Minibinder mutations against an LHH domain-containing protein from Pseudomonadota

Target sequence: MSGIDGFQKHHIIPQQLKNHALLKEAGMNIHSIKNVIYLPRSADAHPTRTIHRGSHPKYTNSIEKKMDNLLKIGQNNNWTQTEYKDALRELIRSERANLRSGKTILNKNSIRTKGC

Starting binder, 70 residues: QKLSARSRAMILDVLRAIFSGSGGDGSMSRRDFMREFNRAYRRHRASRSDYKEILALFRGFLNDDDDDDD

This is the structural model for those sequences.
Amino acid sequence: MSGIDGFQKHHIIPQQLKNHALLKEAGMNIHSIKNVIYLPRSADAHPTRTIHRGSHPKYTNSIEKKMDNLLKIGQNNNWTQTEYKDALRELIRSERANLRSGKTILNKNSIRTKGC
Amino acid sequence: QKLSARSRAMILDVLRAIFSGSGGDGSMSRRDFMREFNRAYRRHRASRSDYKEILALFRGFLNDDDDDDD
């Protein structure tokens, strides 16, 4: 539990999805440190990371769709817990990288302002 | 019906490519998807019968792309 000035704690897989069957199959706790990234509330707090300002329902829906698709693949292939966990870790790792680089935009209010 | 270990490794490789796509939202054009899918297929030497089965599993990750190529 830590707050960082100018930053918002962000669950990469949002807490709204904590009961998604993929998490149960993978045996993953949504509060795992691997599922957490701190994102700036404004461009002044960090030069590159995605800004977190307000709610992000489109992001949540995108994550849910990816998780739905992973679950279907695992069910059709009788994945073990380890295979589910590996797939879910790839999703989290990829989304973390996109958030760190700013490739993912959480909502339209979180676009970096260019002050030229 | 259970896929081989090679096919399961291929699936993870394809997932990595999809999730690392330039858009960052985990979606990919059909052309870019097929390029990465075929690369993973060759890398892991999955069987031809597994090829079609695995391809069908990934349709949920494709954009609603235009099918102009028929």

The site on the target was mostly helical. It included hydrophobic L70, I73, W79, A87 and L91, charged K65, K66, E83, D86, E90 and R93, and polar S62, N69, N77 and N98. All structures and outcomes here were computed, and none was measured in an experiment. Mutations were made in the binder, each time on the best design so far, called the reference.

1. S20T in helix 1 and F61D in helix 3 were made in the starting design, which had no reliable pose and so no assignable contacts. Grafting them onto it loosened its predicted grip. The mutant could not be placed either, so contacts offered no explanation.

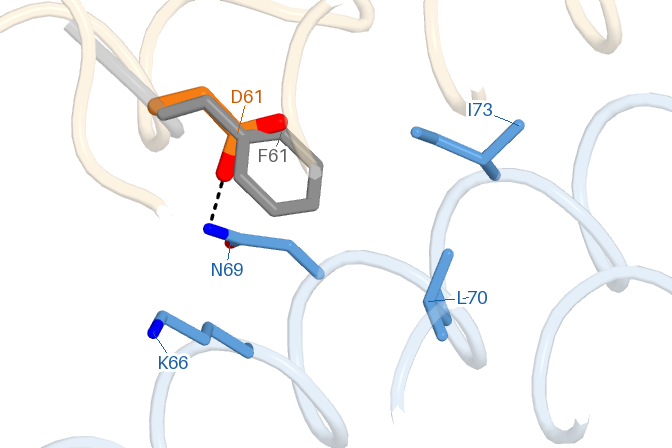
F61D with target K66, N69, L70 and I73, showing the old side chain in gray, the new one in orange and target residues in blue. Only one of the repeated predictions is pictured each time, with dashes for its possible hydrogen bonds; some don't hold up in repeat predictions, and the text doesn't count them.

2. L12M changed a helix 1 leucine whose contacts were likewise unknown. Benchmarked against the reference, the mutant ranked higher for predicted binding and replaced it. M12 lay against target D86 and A87, suggesting that the longer, flexible side chain helped seat the helix.

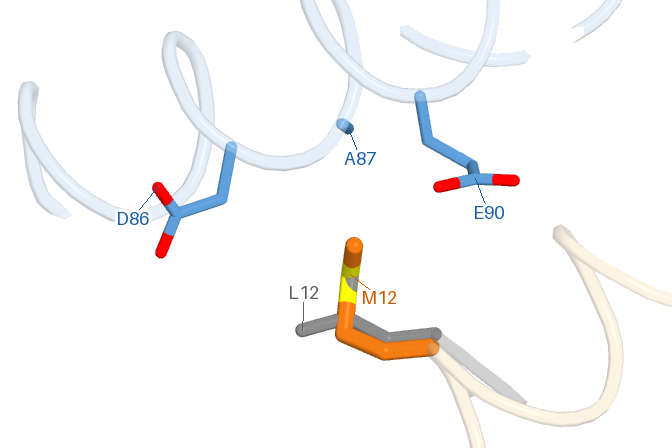
L12M with target D86, A87 and E90.

3. D25N changed a loop residue that grazed target S62 and K66, and L57N a helix 3 residue resting on target I73 and N76. The pair pushed predicted binding upward and was kept. N25 had no stable partner, while N57 still met I73 and hydrogen-bonded to target N77. An amide may have suited this polar rim, though neither mutation was tested alone.

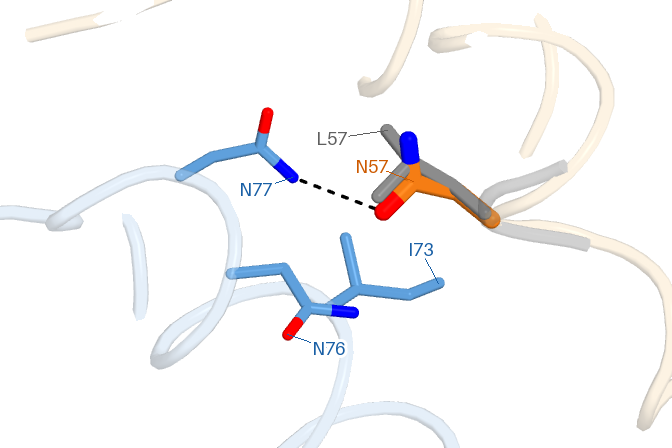
L57N with target I73, N76 and N77.

4. R16Y replaced a helix 1 arginine salt-bridged to target E90, and G24L a loop glycine that brushed target K66, N98, K103 and T104. Adding them loosened the modelled grip, and both were dropped. No dependable pose emerged. The lost charge pair or crowding at the loop could have been responsible.

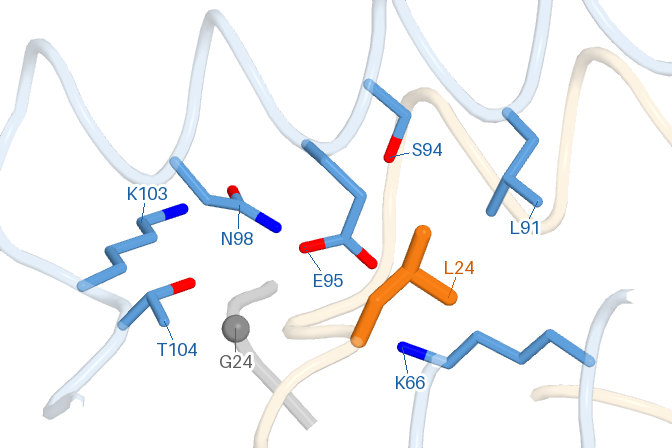
G24L with target K66, L91, S94, E95, N98, K103 and T104.

5. F58Y added a hydroxyl to a helix 3 ring that sat on target I73. The mutant ranked far below the reference for predicted binding and was discarded. It had no trustworthy pose, perhaps because the hydroxyl fitted poorly into nonpolar packing at the interface or within the binder.

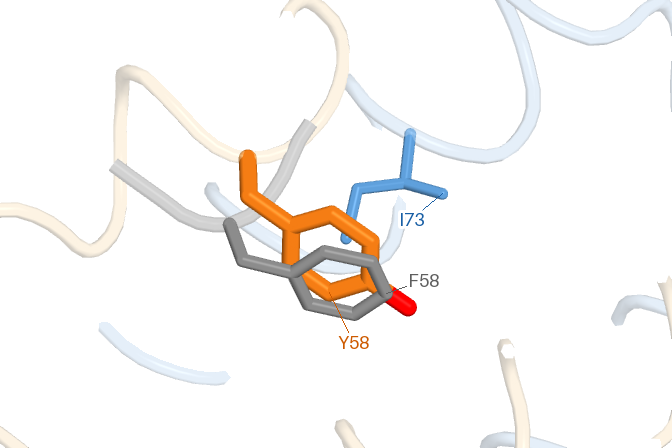
F58Y with target I73.

6. I11L and F19L in helix 1 came with G24P and G26P in the loop. I11 had skimmed target I73, N77 and W79, and F19 had covered target L70, E90, L91 and S94. G24 had only glancing contacts and G26 no steady ones. Together they moved predicted binding upward and were carried forward. L11 packed against target I73, L19 against E90 and L91, and P26 against K65. Backbone hydrogen bonds linked binder L19, G23 and P24 to target S94, K66 and S62, respectively, although M12's packing and R16's salt bridge were lost. The prolines may have stiffened the loop usefully, but the credit could not be divided.

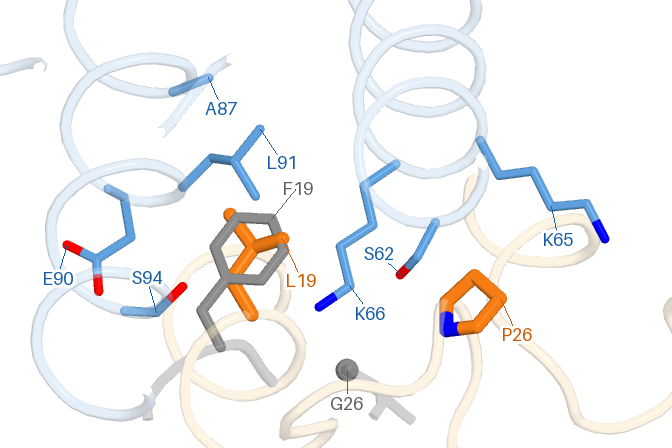
F19L and G26P with target S62, K65, K66, A87, E90, L91 and S94.

7. L15I altered a helix 1 leucine lying on target L70 and W79. Grafting it onto the reference improved the predicted grip, and it stayed. I15 kept both partners and added target I73, so its branching probably fitted the hydrophobic patch better. L11 gained target N77, and M12 regained D86 and A87. Hydrogen bonds from L19 to target S94 and from S22 to target K66 disappeared.

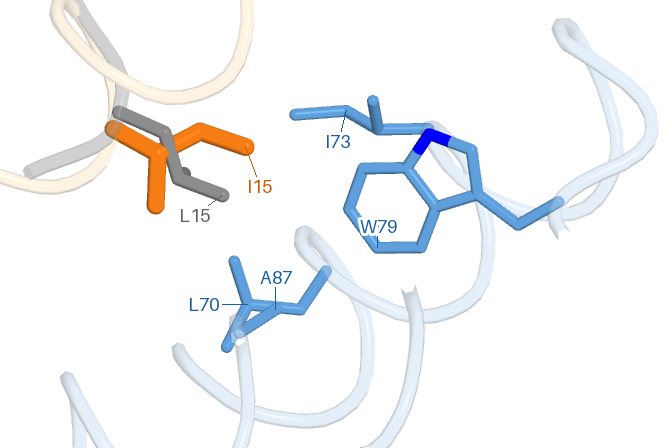
L15I with target L70, I73, W79 and A87.

8. L11V, M12Y, F58R and F61L were combined. On the target, L11 had touched I73, N77 and W79; M12 had touched W79, D86 and A87; F58 had met I73; and F61 had met N69 and L70. Against the reference, the mutant ranked far lower for predicted binding and was set aside. Its pose was uncertain, plausibly because hydrophobic packing changed on both contacting helices at once.

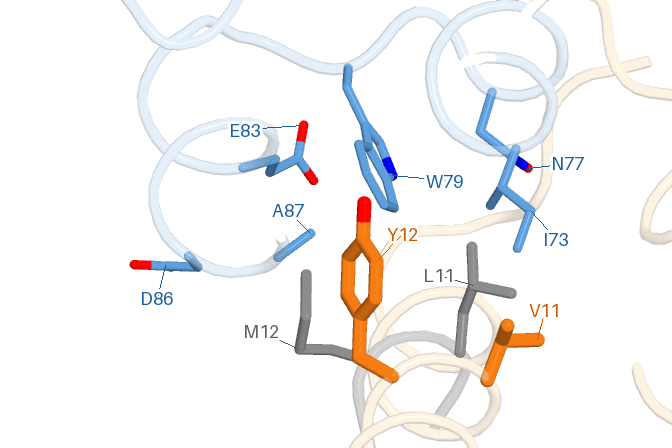
M12Y and L11V, laid onto the reference pose, with target I73, N77, W79, E83, D86 and A87.

9. L11M and P24R changed the leucine on target I73, N77 and W79 and the proline that met target S62, K103 and T104. They pushed predicted binding downward and were not kept. Of those partners, M11 retained only N77 and R24 only K103. G23 lost a backbone hydrogen bond to target N98, while S22 recovered its bond to K66. Thinner packing at either position was a likely cause.

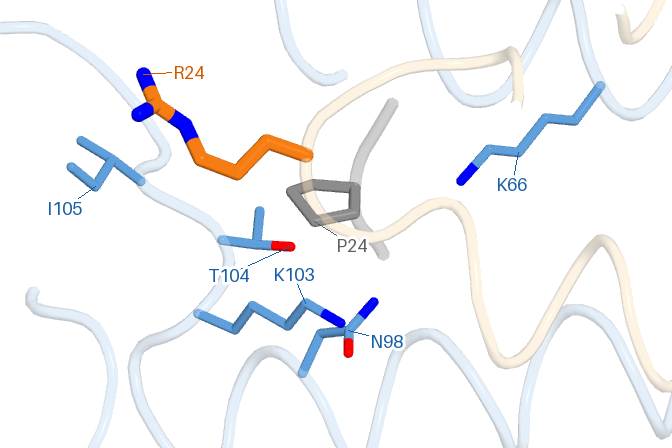
P24R with target K66, N98, K103, T104 and I105.

10. L3T changed a loop residue in faint contact with target N77, and F61H the ring on target N69 and L70. Introducing them greatly loosened the predicted grip, so the reference stood. No reliable pose remained. A more polar ring beside L70 may have been costly, but L3T could not be excluded.

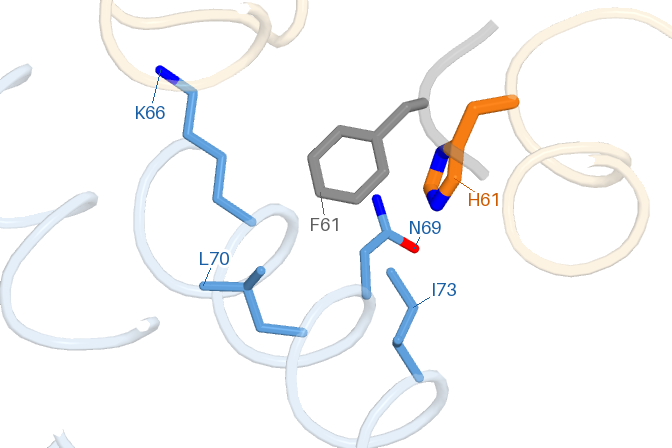
F61H, laid onto the reference pose, with target K66, N69, L70 and I73.

11. L19E, P24Q, N25W and F61Q came together. L19 had rested on target E90 and L91, N25 had grazed target K66, and P24 and F61 had the partners given above. The mutant ranked far beneath the reference for computed binding and was dropped. It could not be placed with confidence. A carboxylate near target E90 was one of several possible liabilities.

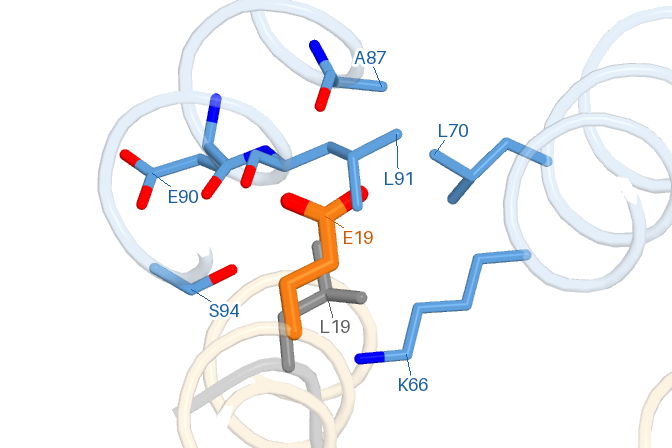
L19E, laid onto the reference pose, with target K66, L70, A87, E90, L91 and S94.

12. R16D, S20T, P24Q and G60L changed residues with polar contacts. R16 again had its salt bridge to target E90, S20 hydrogen-bonded to target R93, and P24 and G60 made backbone hydrogen bonds to target S62 and N69. The set drove predicted binding sharply downward and was discarded. With no clear pose, charge reversal opposite E90 and added bulk at position 60 were only candidate explanations.

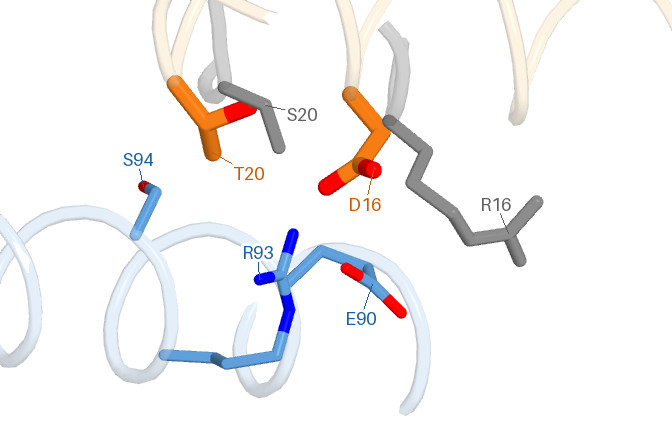
R16D and S20T, laid onto the reference pose, with target E90, R93 and S94.

13. D65A removed a charge from the binder's acidic tail, at a position with no lasting target contact. Grafting it on left the predicted grip about the same, and the reference was retained. A65 found no partner either, consistent with a position outside the interface.

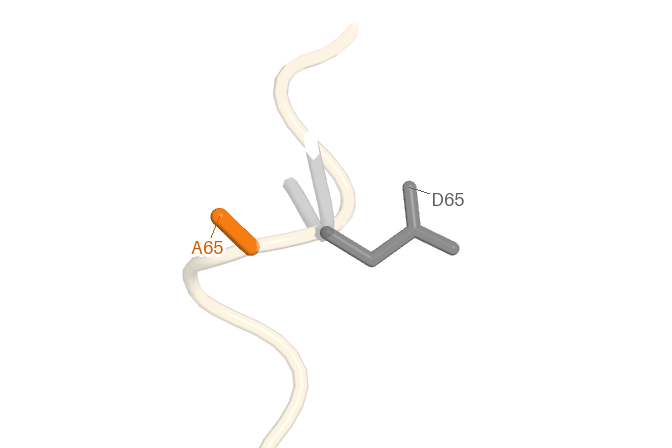
D65A, with no target residue near enough to draw.

14. M12L, I15M, G23I and F61Q were made together. M12, I15 and F61 had lain on and around the target's hydrophobic patch, and G23 had made backbone hydrogen bonds to target K66 and N98. Benchmarked against the reference, the mutant ranked far lower for predicted binding and was not kept. Its pose was unresolved. Undoing the earlier gains at 12 and 15 probably contributed, as could bulk at 23 or the missing ring.

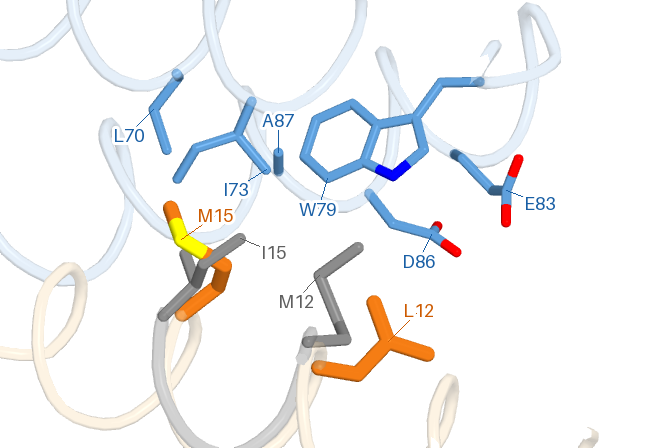
I15M and M12L, laid onto the reference pose, with target L70, I73, W79, E83, D86 and A87.

15. S22L changed a helix 1 serine that just reached target K66, and S27G a loop serine without a stable partner. They pushed predicted binding upward and joined the reference. L22 and F61 both now packed against target K66, while G27 made no steady contact. Covering the lysine's aliphatic stem may have helped, though so might a more flexible loop.

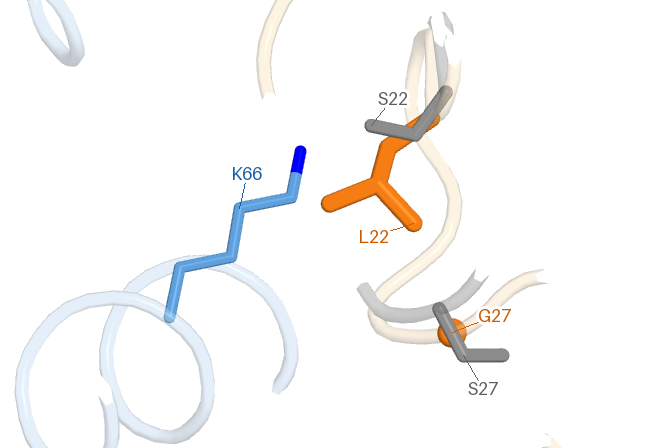
S22L and S27G with target K66.

16. K2H, S20R, A56R and D65A were combined. Only S20 had a contact, a faint one with target S94. Adding the set improved the predicted grip, and it was kept. H2, R56 and A65 had no steady partners, R20 sat near the like charge of target R93, and M12 lost target D86. The contacts did not explain the gain.

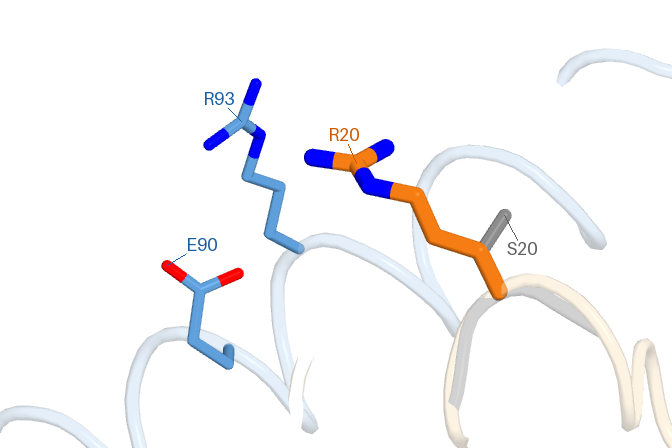
S20R with target E90 and R93.

Mutant 16 was the best design overall, with a confidently modelled interface and far better predicted binding than the start.

Final sequence: QHLSARSRAMLMDVIRAILRGLGPNPGMSRRDFMREFNRAYRRHRASRSDYKEILRNFRGFLNDADDDDD

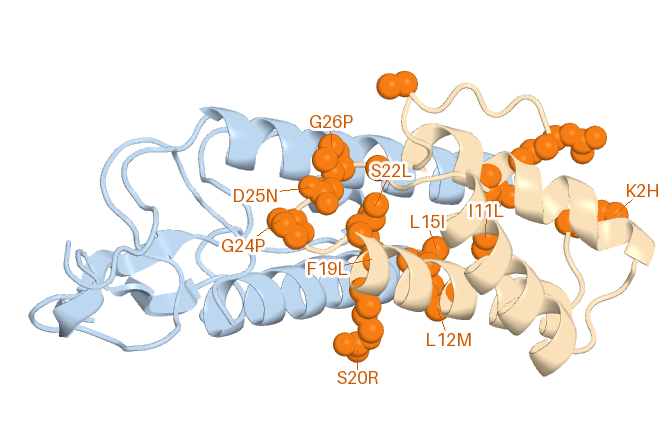
The whole final complex, with the target pale blue, the binder pale orange and side chains that differ from the start as orange spheres.

The predictions favored nonpolar side chains on the target's hydrophobic patch: binder L11, I15 and F58 around target I73, with I15 also reaching L70 and W79, and L19 on E90 and L91. Single mutations supported isoleucine at 15, phenylalanine over tyrosine at 58 and methionine at 12, although M12's contacts came and went. Binder L22 and F61 extended the packing to target K66 and N69.

At the rim, the favored design paired binder R8 and R16 with target E83 and E90, N57 with target N77, and the G60 backbone with target N69. Its G23–P24–N25–P26 loop made backbone hydrogen bonds to target S62, K66 and N98.

The predictions disfavored mutants that replaced F61 or R16, put an acid at 19 or bulk at 23 or 60, or exchanged P24 for a long polar residue. Those changes always came with others, so their individual costs remained uncertain.